The target is a glyoxalase from Actinomycetes.

Target sequence: MRLHHVQVGCPRGGEDDARRFYGEGLGMVEVDKPPLLAGRGGCWFRSYADDRAGGRVVAAEIHVGVDVPATPGRRAHPALVVDHVQELEDIARRLRDLGFVVDTTERHTFPGYERFHAVDAAGNRVEVMAEAGAGRSGDR

Starting nanobody: QLQLVESGGGLVQAGGSLRLSCTASGSTFAMGWFRQGPGKEREFVAYINWNLGRTYYADSVKGRFTISRDNAKNTLYLQMNSLKSEDTAVYYCAAYSVRNVLDMVWGKGTRVTVSS

Co-folded model of the target and the binder:
């Protein structure tokens, strides 16, 4: 069993704000929806990793669908892993520059990881993590 | 600890207007109004994220309700016009704290009754 995707909501007409968060902020790639679903609104995002053969595989997928804004206090959220702590810091900076709130109060509370939580325009919580020490200065 | 205090609820005739207020005790980046009608689940009404300058409304209230904020008073408003009996509910203010996005805060609610 492996995770295929996570769906989150955005209000109708909120797709451009989702592109700012998931695309520009997180660095995910927007992909076309299947033709049968194209008229429903929303937008889909992927991130990729290299496979052993030098090809690309889908590493994570977020489906943003038309829905009401998330209720404050919902604890359900996706957590995305990045390769290096520097990438984690770069994403946090991009999200803040775009006007999104980035919360680092839990940065060191998950053993073996550094992380932050952010909230997209529709109130969806997203967690971003890196293994502690991965790619940090003077180390690989 | 962030606290929210709602006010402005009451009894109103259909077609009338009310303005709800919610004062926050601390810094927020987004706030919203939710409501729970008799025998119903709590539902979204309106939401504002002032860091992004974005507002959202439930389809059932678009064109009738307006969400706004007074930053100087740290107060969220909901102007409700053209009220219908279906708008009868307890209205809850909710907020995201700037200090910890994991902290959810709800007000205790203010009751709105719309009579025919």
């Amino acid at each position: 069993m492996r995770l295929h995707h996570v769906q989150v909501g955005c209000p109708r007409g909120g797709e451009d704000d989702a592109r700012r968060f998931y695309g520009e902020g997180l660095g995910m790639v927007e992909v076309d929806k299947p033709p049968l679903l194209a008229g429903r609104g929303g937008c889909w995002f992927r991130s990729y990793a290299d496979d052993r053969a030098g090809g690309r595989v889908v590493a994570a997928e977020i489906h943003v669908g038309v829905d009401v804004p998330a209720t404050p206090g919902r604890r359900a959220h996706p957590a995305l892993v990045v390769d290096h702590v520097q990438e984690l810091e770069d994403i946090a900076r991009r999200l803040r520059d775009l006007g999104f709130v980035v919360d680092t109060t839990e940065r060191h509370t998950f053993p073996g990881y550094e992380r932050f939580h952010a909230v997209d325009a529709a109130g969806n919580r997203v967690e971003v993590m890196a293994e502690a020490g991965a790619g940090r200065s003077g180390d690989r | 600890q962030l606290q929210l205090v709602e006010s402005g609820g009451g009894l109103v005739q259909a077609g009338g207007s009310l303005r709800l207020s919610c004062t926050a005790s601390g810094s927020t980046f987004a706030m919203g109004w939710f409501r729970q009608g008799p025998g119903k689940e709590r539902e979204f009404v309106a939401y504002i994220n002032w860091n992004l300058g974005r507002t959202y409304y439930a389809d059932s209230v678009k064109g009738r309700f307006t969400i706004s904020r007074d930053n100087a008073k740290n107060t969220l408003y909901l102007q409700m016009n053209s009220l219908k009996s279906e708008d009868t509910a307890v209205y809850y203010c909710a907020a995201y704290s700037v200090r910890n996005v994991l902290d959810m805060v709800w007000g205790k609610g203010t009751r709105v009754t719309v009579s025919s």

All structures and effects on binding are computed estimates, and none has been tested experimentally.

The first variant is A30→L/Y47→L/R99→S. In the starting binder, Y47 rests on target P69, R99 grazes target D103 and T105, and A30 makes no stable contact. In terms of predicted binding, the variant is an improvement and becomes the incumbent. L47 packs on target A122, L30 lightly touches target V119 and A121–G123, and S99 stays peripheral. Binder L102 gains a backbone hydrogen bond to target R125, and binder D103 a salt bridge with target R75. These bonds may contribute, but no single replacement can be credited.

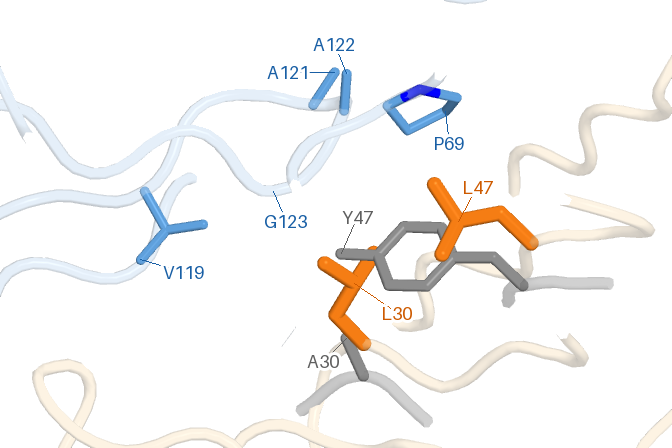
Y47→L and A30→L, with old side chains in gray and new ones in orange, appear beside target P69, V119 and A121–G123 in blue. The close-ups each come from a single predicted structure, whose polar contacts are dashed; some don't hold up in repeat predictions, and the text doesn't count them.

F29→R/Y96→F/D103→N alters three contacts: F29 lies on target V101 and V119, Y96 packs on target V119 and G123 and hydrogen-bonds to the latter's backbone, and D103 pairs with target R75. According to the model, these replacements likely diminish binding greatly, and they are dropped. No reliable bound structure emerges, so a charge forced against two valines at position 29 is only a plausible cause.

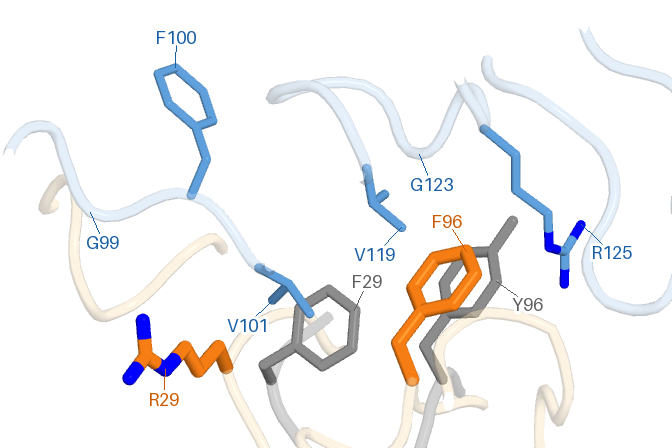
Y96→F and F29→R are shown with target V101, V119 and G123.

In Y56→N/A94→M/V101→N, the outgoing Y56 packs on target P11 and hydrogen-bonds to target D17, and A94 touches target P72. Binder V101 sits against target D103, H117 and V119, with backbone bonds to target D103 and R125. Predicted affinity falls, and the incumbent stays. N56 keeps only target P11, N101 keeps only the bond to target R125, and M94 has no stable contact. Any of these losses could be responsible.

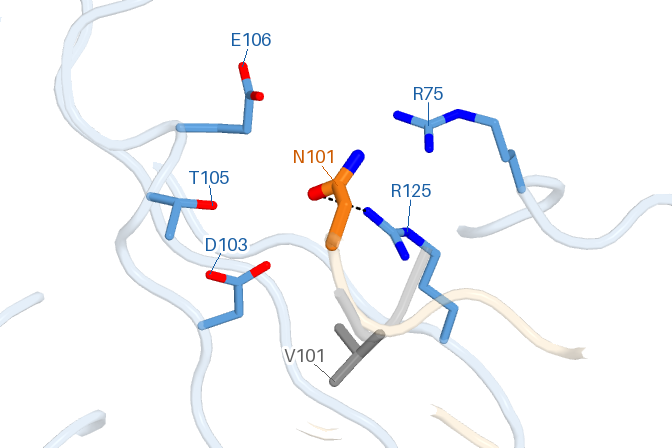
V101→N is shown near target D103 and R125, with the old binder superimposed on the new pose.

L47→Y/T55→I/Y96→F replaces the leucine on target A122, a threonine without stable contacts, and the tyrosine bonded to target G123. This variant is expected to bind about as tightly as the incumbent, which is retained. Y47 adds packing on target P69 and a hydrogen bond to the backbone of target A121, while F96 keeps the packing but loses the bond. The changes may offset each other, or each may matter little.

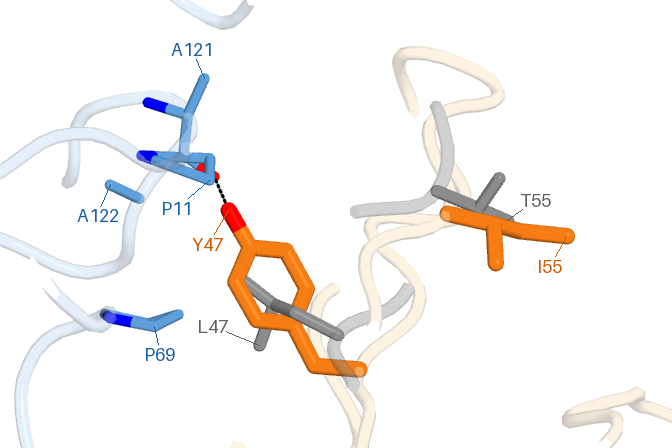
L47→Y and T55→I are shown with target P11, P69, A121 and A122.

R54→W/D103→E/M104→Y exchanges the binder's salt-bridge partners for target D17 and R75, respectively, and the methionine on target P72. In terms of modeled binding, it is a step backward and is not kept. W54 packs on target P11 and A121, and Y104 on target P72 and G73, but both bridges disappear, even though E103 keeps the charge. A third, from binder D59 to target R12, also breaks. The added packing apparently cannot make up for these ion pairs.

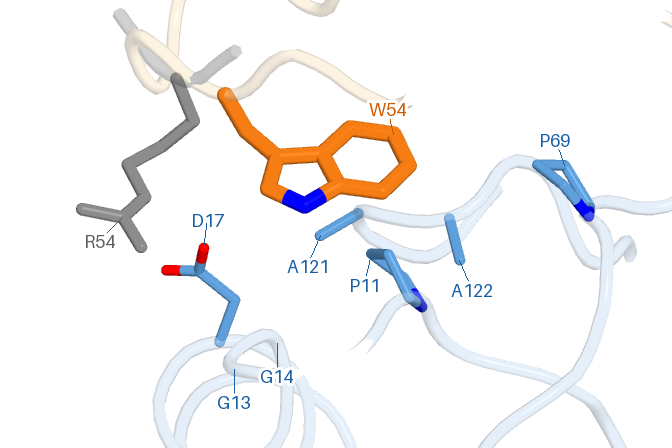
R54→W is shown with target P11, D17 and A121.

In V98→P/L102→S, V98 starts without a stable contact, while L102 lies against target E106 and H117 and makes a backbone bond to target R125. The model indicates that the pair likely enhances binding, and it becomes the incumbent. P98 brushes target V101, and S102 keeps the backbone bond without the packing. The salt bridge to target R75 is lost. The contacts do not explain the gain, although proline might stiffen the loop in a useful shape.

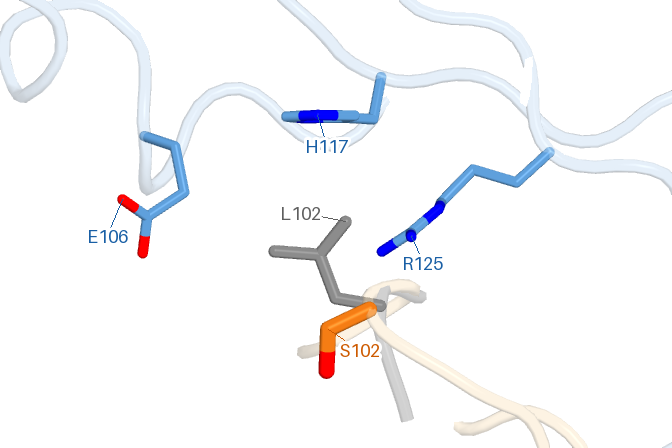
L102→S is shown with target E106, H117 and R125.

Y96→S/N100→V/V101→L changes the tyrosine on target V119 and G123, an asparagine grazing target D103, and the valine on target D103, H117 and V119. Computed affinity drops, so the incumbent stands. V100 takes over the old valine's contacts and adds others, L101 shifts toward target E106, and S96 has no stable contact. Lost packing at position 96 or the apparent shift of the loop may outweigh the new contacts.

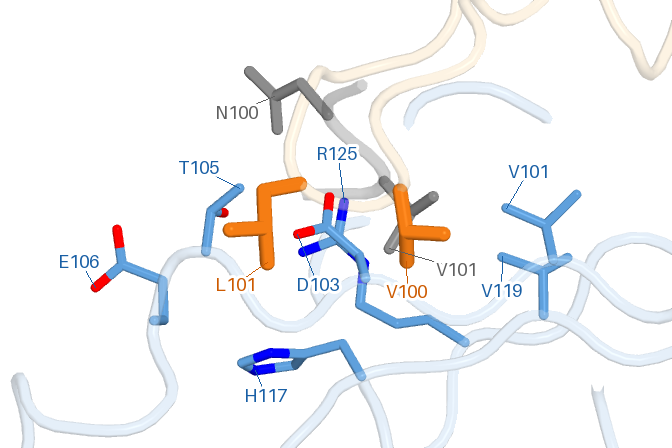
V101→L and N100→V are shown with target D103, E106, H117, V119 and R125.

L52→F/V101→K replaces the leucine on target G99, F100 and A121 and the valine on target D103, H117 and V119. The variant is predicted to bind far more loosely and is set aside. The model cannot place it reliably. Extra bulk at position 52, or a long charged side chain at position 101, may fit poorly.

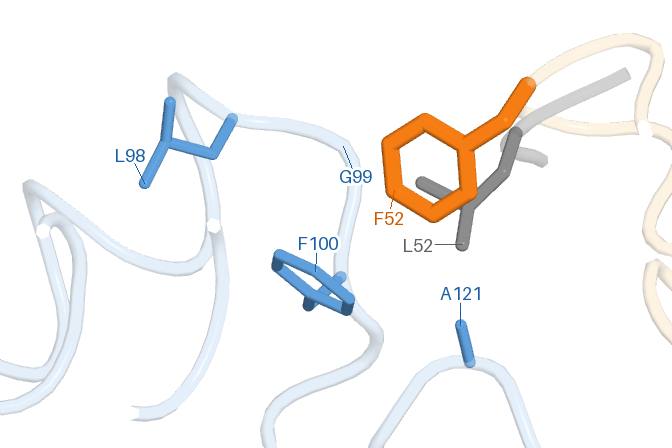
L52→F is shown with target L98, G99, F100 and A121.

In Y96→N/S99→G, the tyrosine again starts on target V119 and G123, while S99 only skims target D103 and T105. For predicted binding, this is a step back from the incumbent, which remains. G99 is similarly peripheral, and N96 has no stable contact. Together with the serine result, this suggests that position 96 needs a sizable hydrophobic surface against target V119.

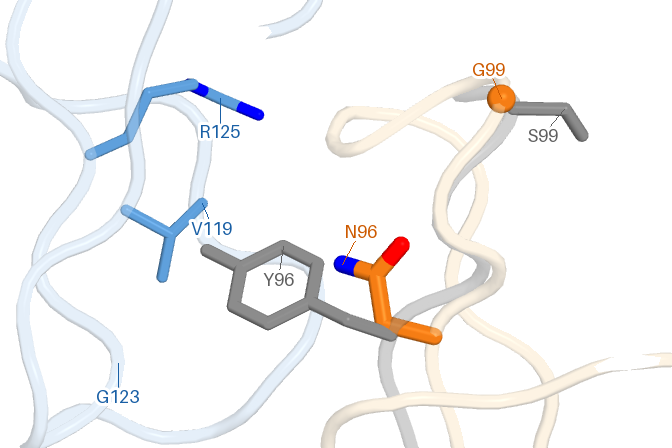
Y96→N and S99→G are shown with target V119, G123 and R125.

Before Y56→N/D103→Y/M104→L, Y56 touches target P11 and G14 and hydrogen-bonds to target D17, binder D103 bonds to the backbone of target G73, and M104 covers target P72. By the model's estimate, the replacements likely diminish binding, and they are discarded. N56 again keeps only target P11, Y103 leans on target R75, and L104 merely grazes target A70 and T71. The lost hydrogen bonds and the lost packing on target P72 are plausible causes.

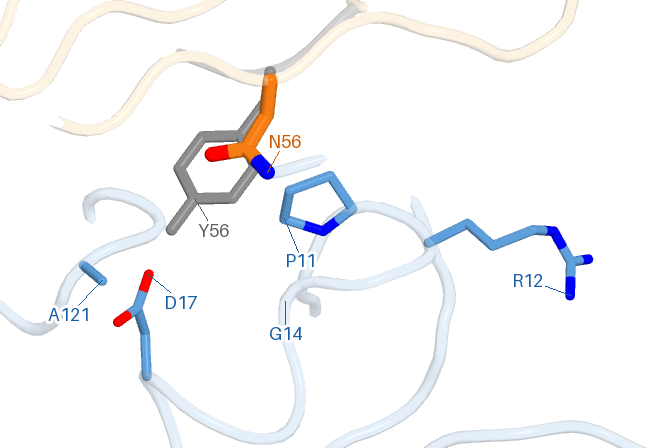
Y56→N is shown with target P11, G14 and D17.

W50→L/Y96→L/M104→W replaces a tryptophan without stable contacts, the tyrosine on target V119 and G123, and the methionine on target P72. Predicted affinity rises, making this the incumbent. L96 still packs on target V119 and W104 on target P72, while L50 makes no stable contact. Binder S102 gains a hydrogen bond to target R125, and binder D103 regains its bridge to target R75. The tyrosine's hydrogen bond seems dispensable when hydrophobic packing remains, though the gain cannot be assigned to one replacement.

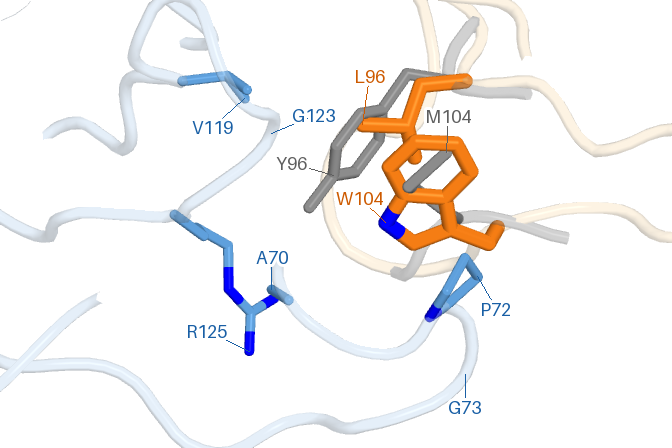
M104→W and Y96→L are shown with target P72, V119 and G123.

L52→V/R54→K changes the leucine on target G99, F100 and A121 and the arginine paired with target D17. The binder is expected to hold the target more loosely, so neither replacement is kept. K54 preserves the salt bridge, but the shorter V52 no longer reaches target G99, and binder D59 loses its bridge to target R12. Side-chain reach may therefore matter even when the chemistry is conserved.

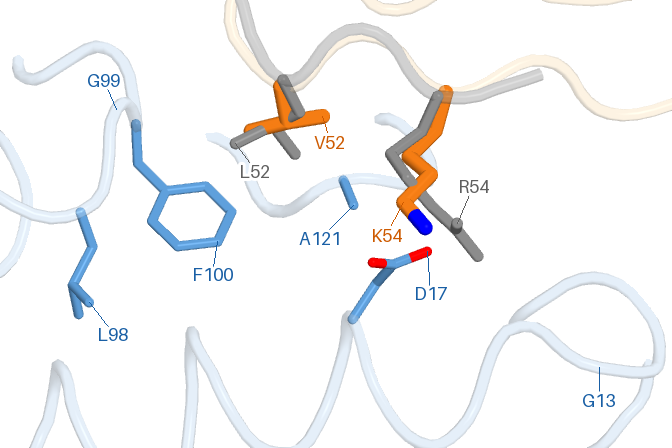
L52→V and R54→K are shown with target D17, G99, F100 and A121.

In L47→Y/T55→I/N100→D, L47 starts on target A122, T55 has no stable contact, and N100 lightly touches target D103. In terms of computed binding, the variant falls behind the incumbent and is dropped. Y47 adds contacts with target P11, P69 and A121, and I55 adds none, but D100 brings a negative charge near target D103. Repulsion is the likely cause, since the other two replacements appeared earlier in a neutral variant, albeit on a different background.

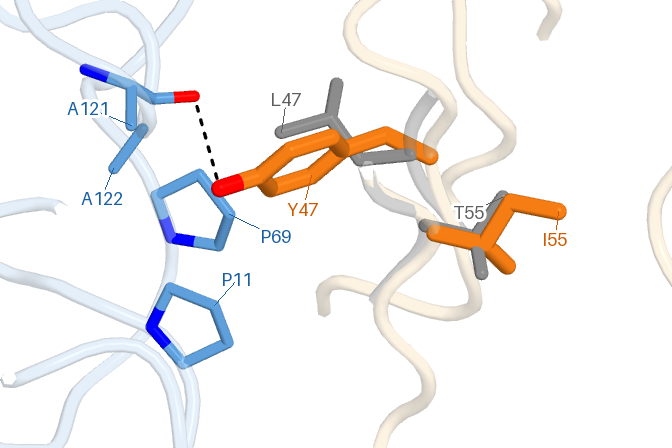
L47→Y and T55→I are shown beside target P11, P69, A121 and A122.

L47→Y/P98→F/N100→D changes the same leucine and asparagine, along with the proline that grazes target V101 and D103. The model suggests that this greatly diminishes binding, and the incumbent is unchanged. F98 packs on target V101, but Y47 only skims the target, D100 has no stable contact, and binder A94 leaves target P72. Removing the proline may reshape the loop and disturb the wider fit.

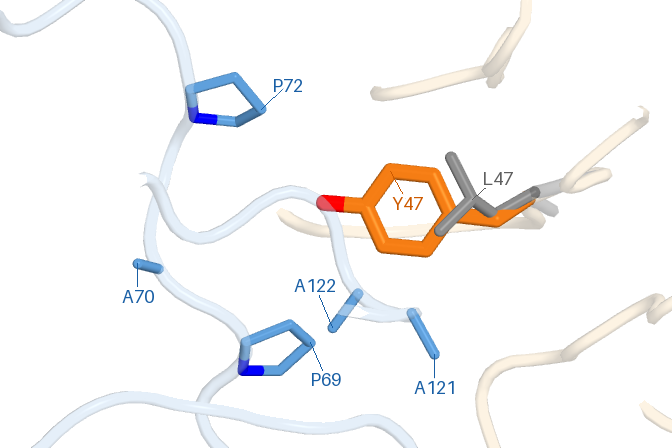
L47→Y is shown with target P69, P72, A121 and A122.

L30→F/L52→E replaces one leucine in light contact with target V119 and A121–G123 and another packed on target G99, F100 and A121. The variant is predicted to bind much more loosely and is not adopted. F30 packs more fully, but E52 leaves its patch to pair with target R20, close to the like-charged target D17. Binder Y56 and D59 lose their bonds to target D17 and R12, respectively. A charge at this nonpolar site probably disrupts the neighboring contacts, although F30 may contribute.

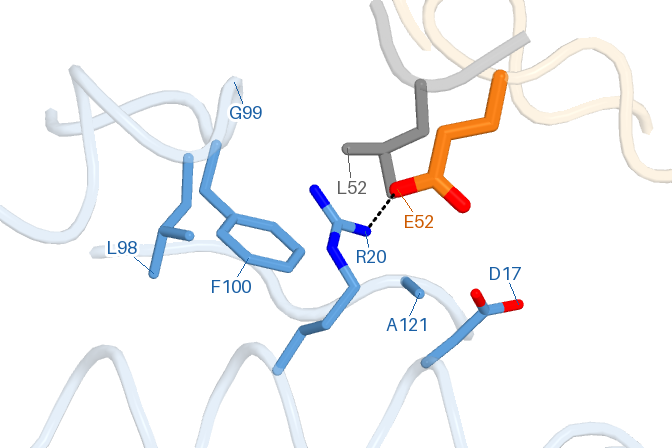
L52→E is shown with target D17, R20, G99, F100 and A121.

The best design overall carries A30→L/Y47→L/W50→L/Y96→L/V98→P/R99→S/L102→S/M104→W. It is predicted to bind far better than the starting nanobody, and its interface is modeled with confidence.

Final sequence: QLQLVESGGGLVQAGGSLRLSCTASGSTFLMGWFRQGPGKEREFVALINLNLGRTYYADSVKGRFTISRDNAKNTLYLQMNSLKSEDTAVYYCAALSPSNVSDWVWGKGTRVTVSS

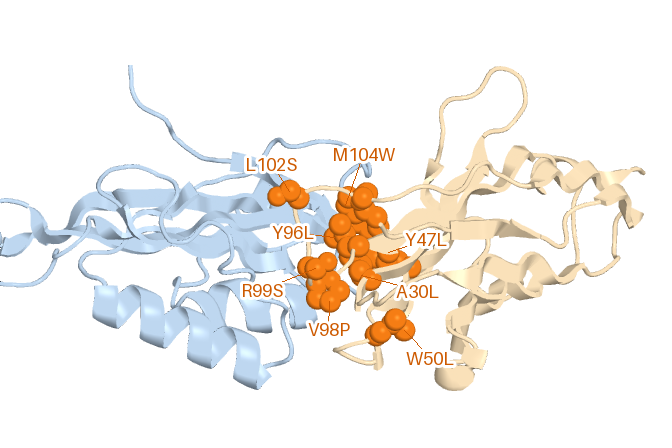
The final complex is shown with the target in pale blue, the binder in pale orange and the side chains that differ from the start as orange spheres.

The predictions favor a binder that covers the target's nonpolar patches. F29, L96 and V101 gather on target V119, and L52 fits target G99, F100 and A121. F34, A94, W104 and W106 surround target P72, while F44 covers target V68 and P69, and L47 covers target A122. Polar contacts complete the interface: R54 and Y56 engage target D17, D59 pairs with target R12, D103 pairs with target R75, and S102 and N49 hydrogen-bond to target R125 and the backbone of target A121, respectively. Binder position 96 accepts leucine or an aromatic ring, and proline appears to suit position 98.

The predictions disfavor charges at binder positions 29, 52 and 101, small polar residues at 96, an acid at 100, and loss of the bonds to target D17. Because every variant combines replacements, these preferences for individual positions remain inferences.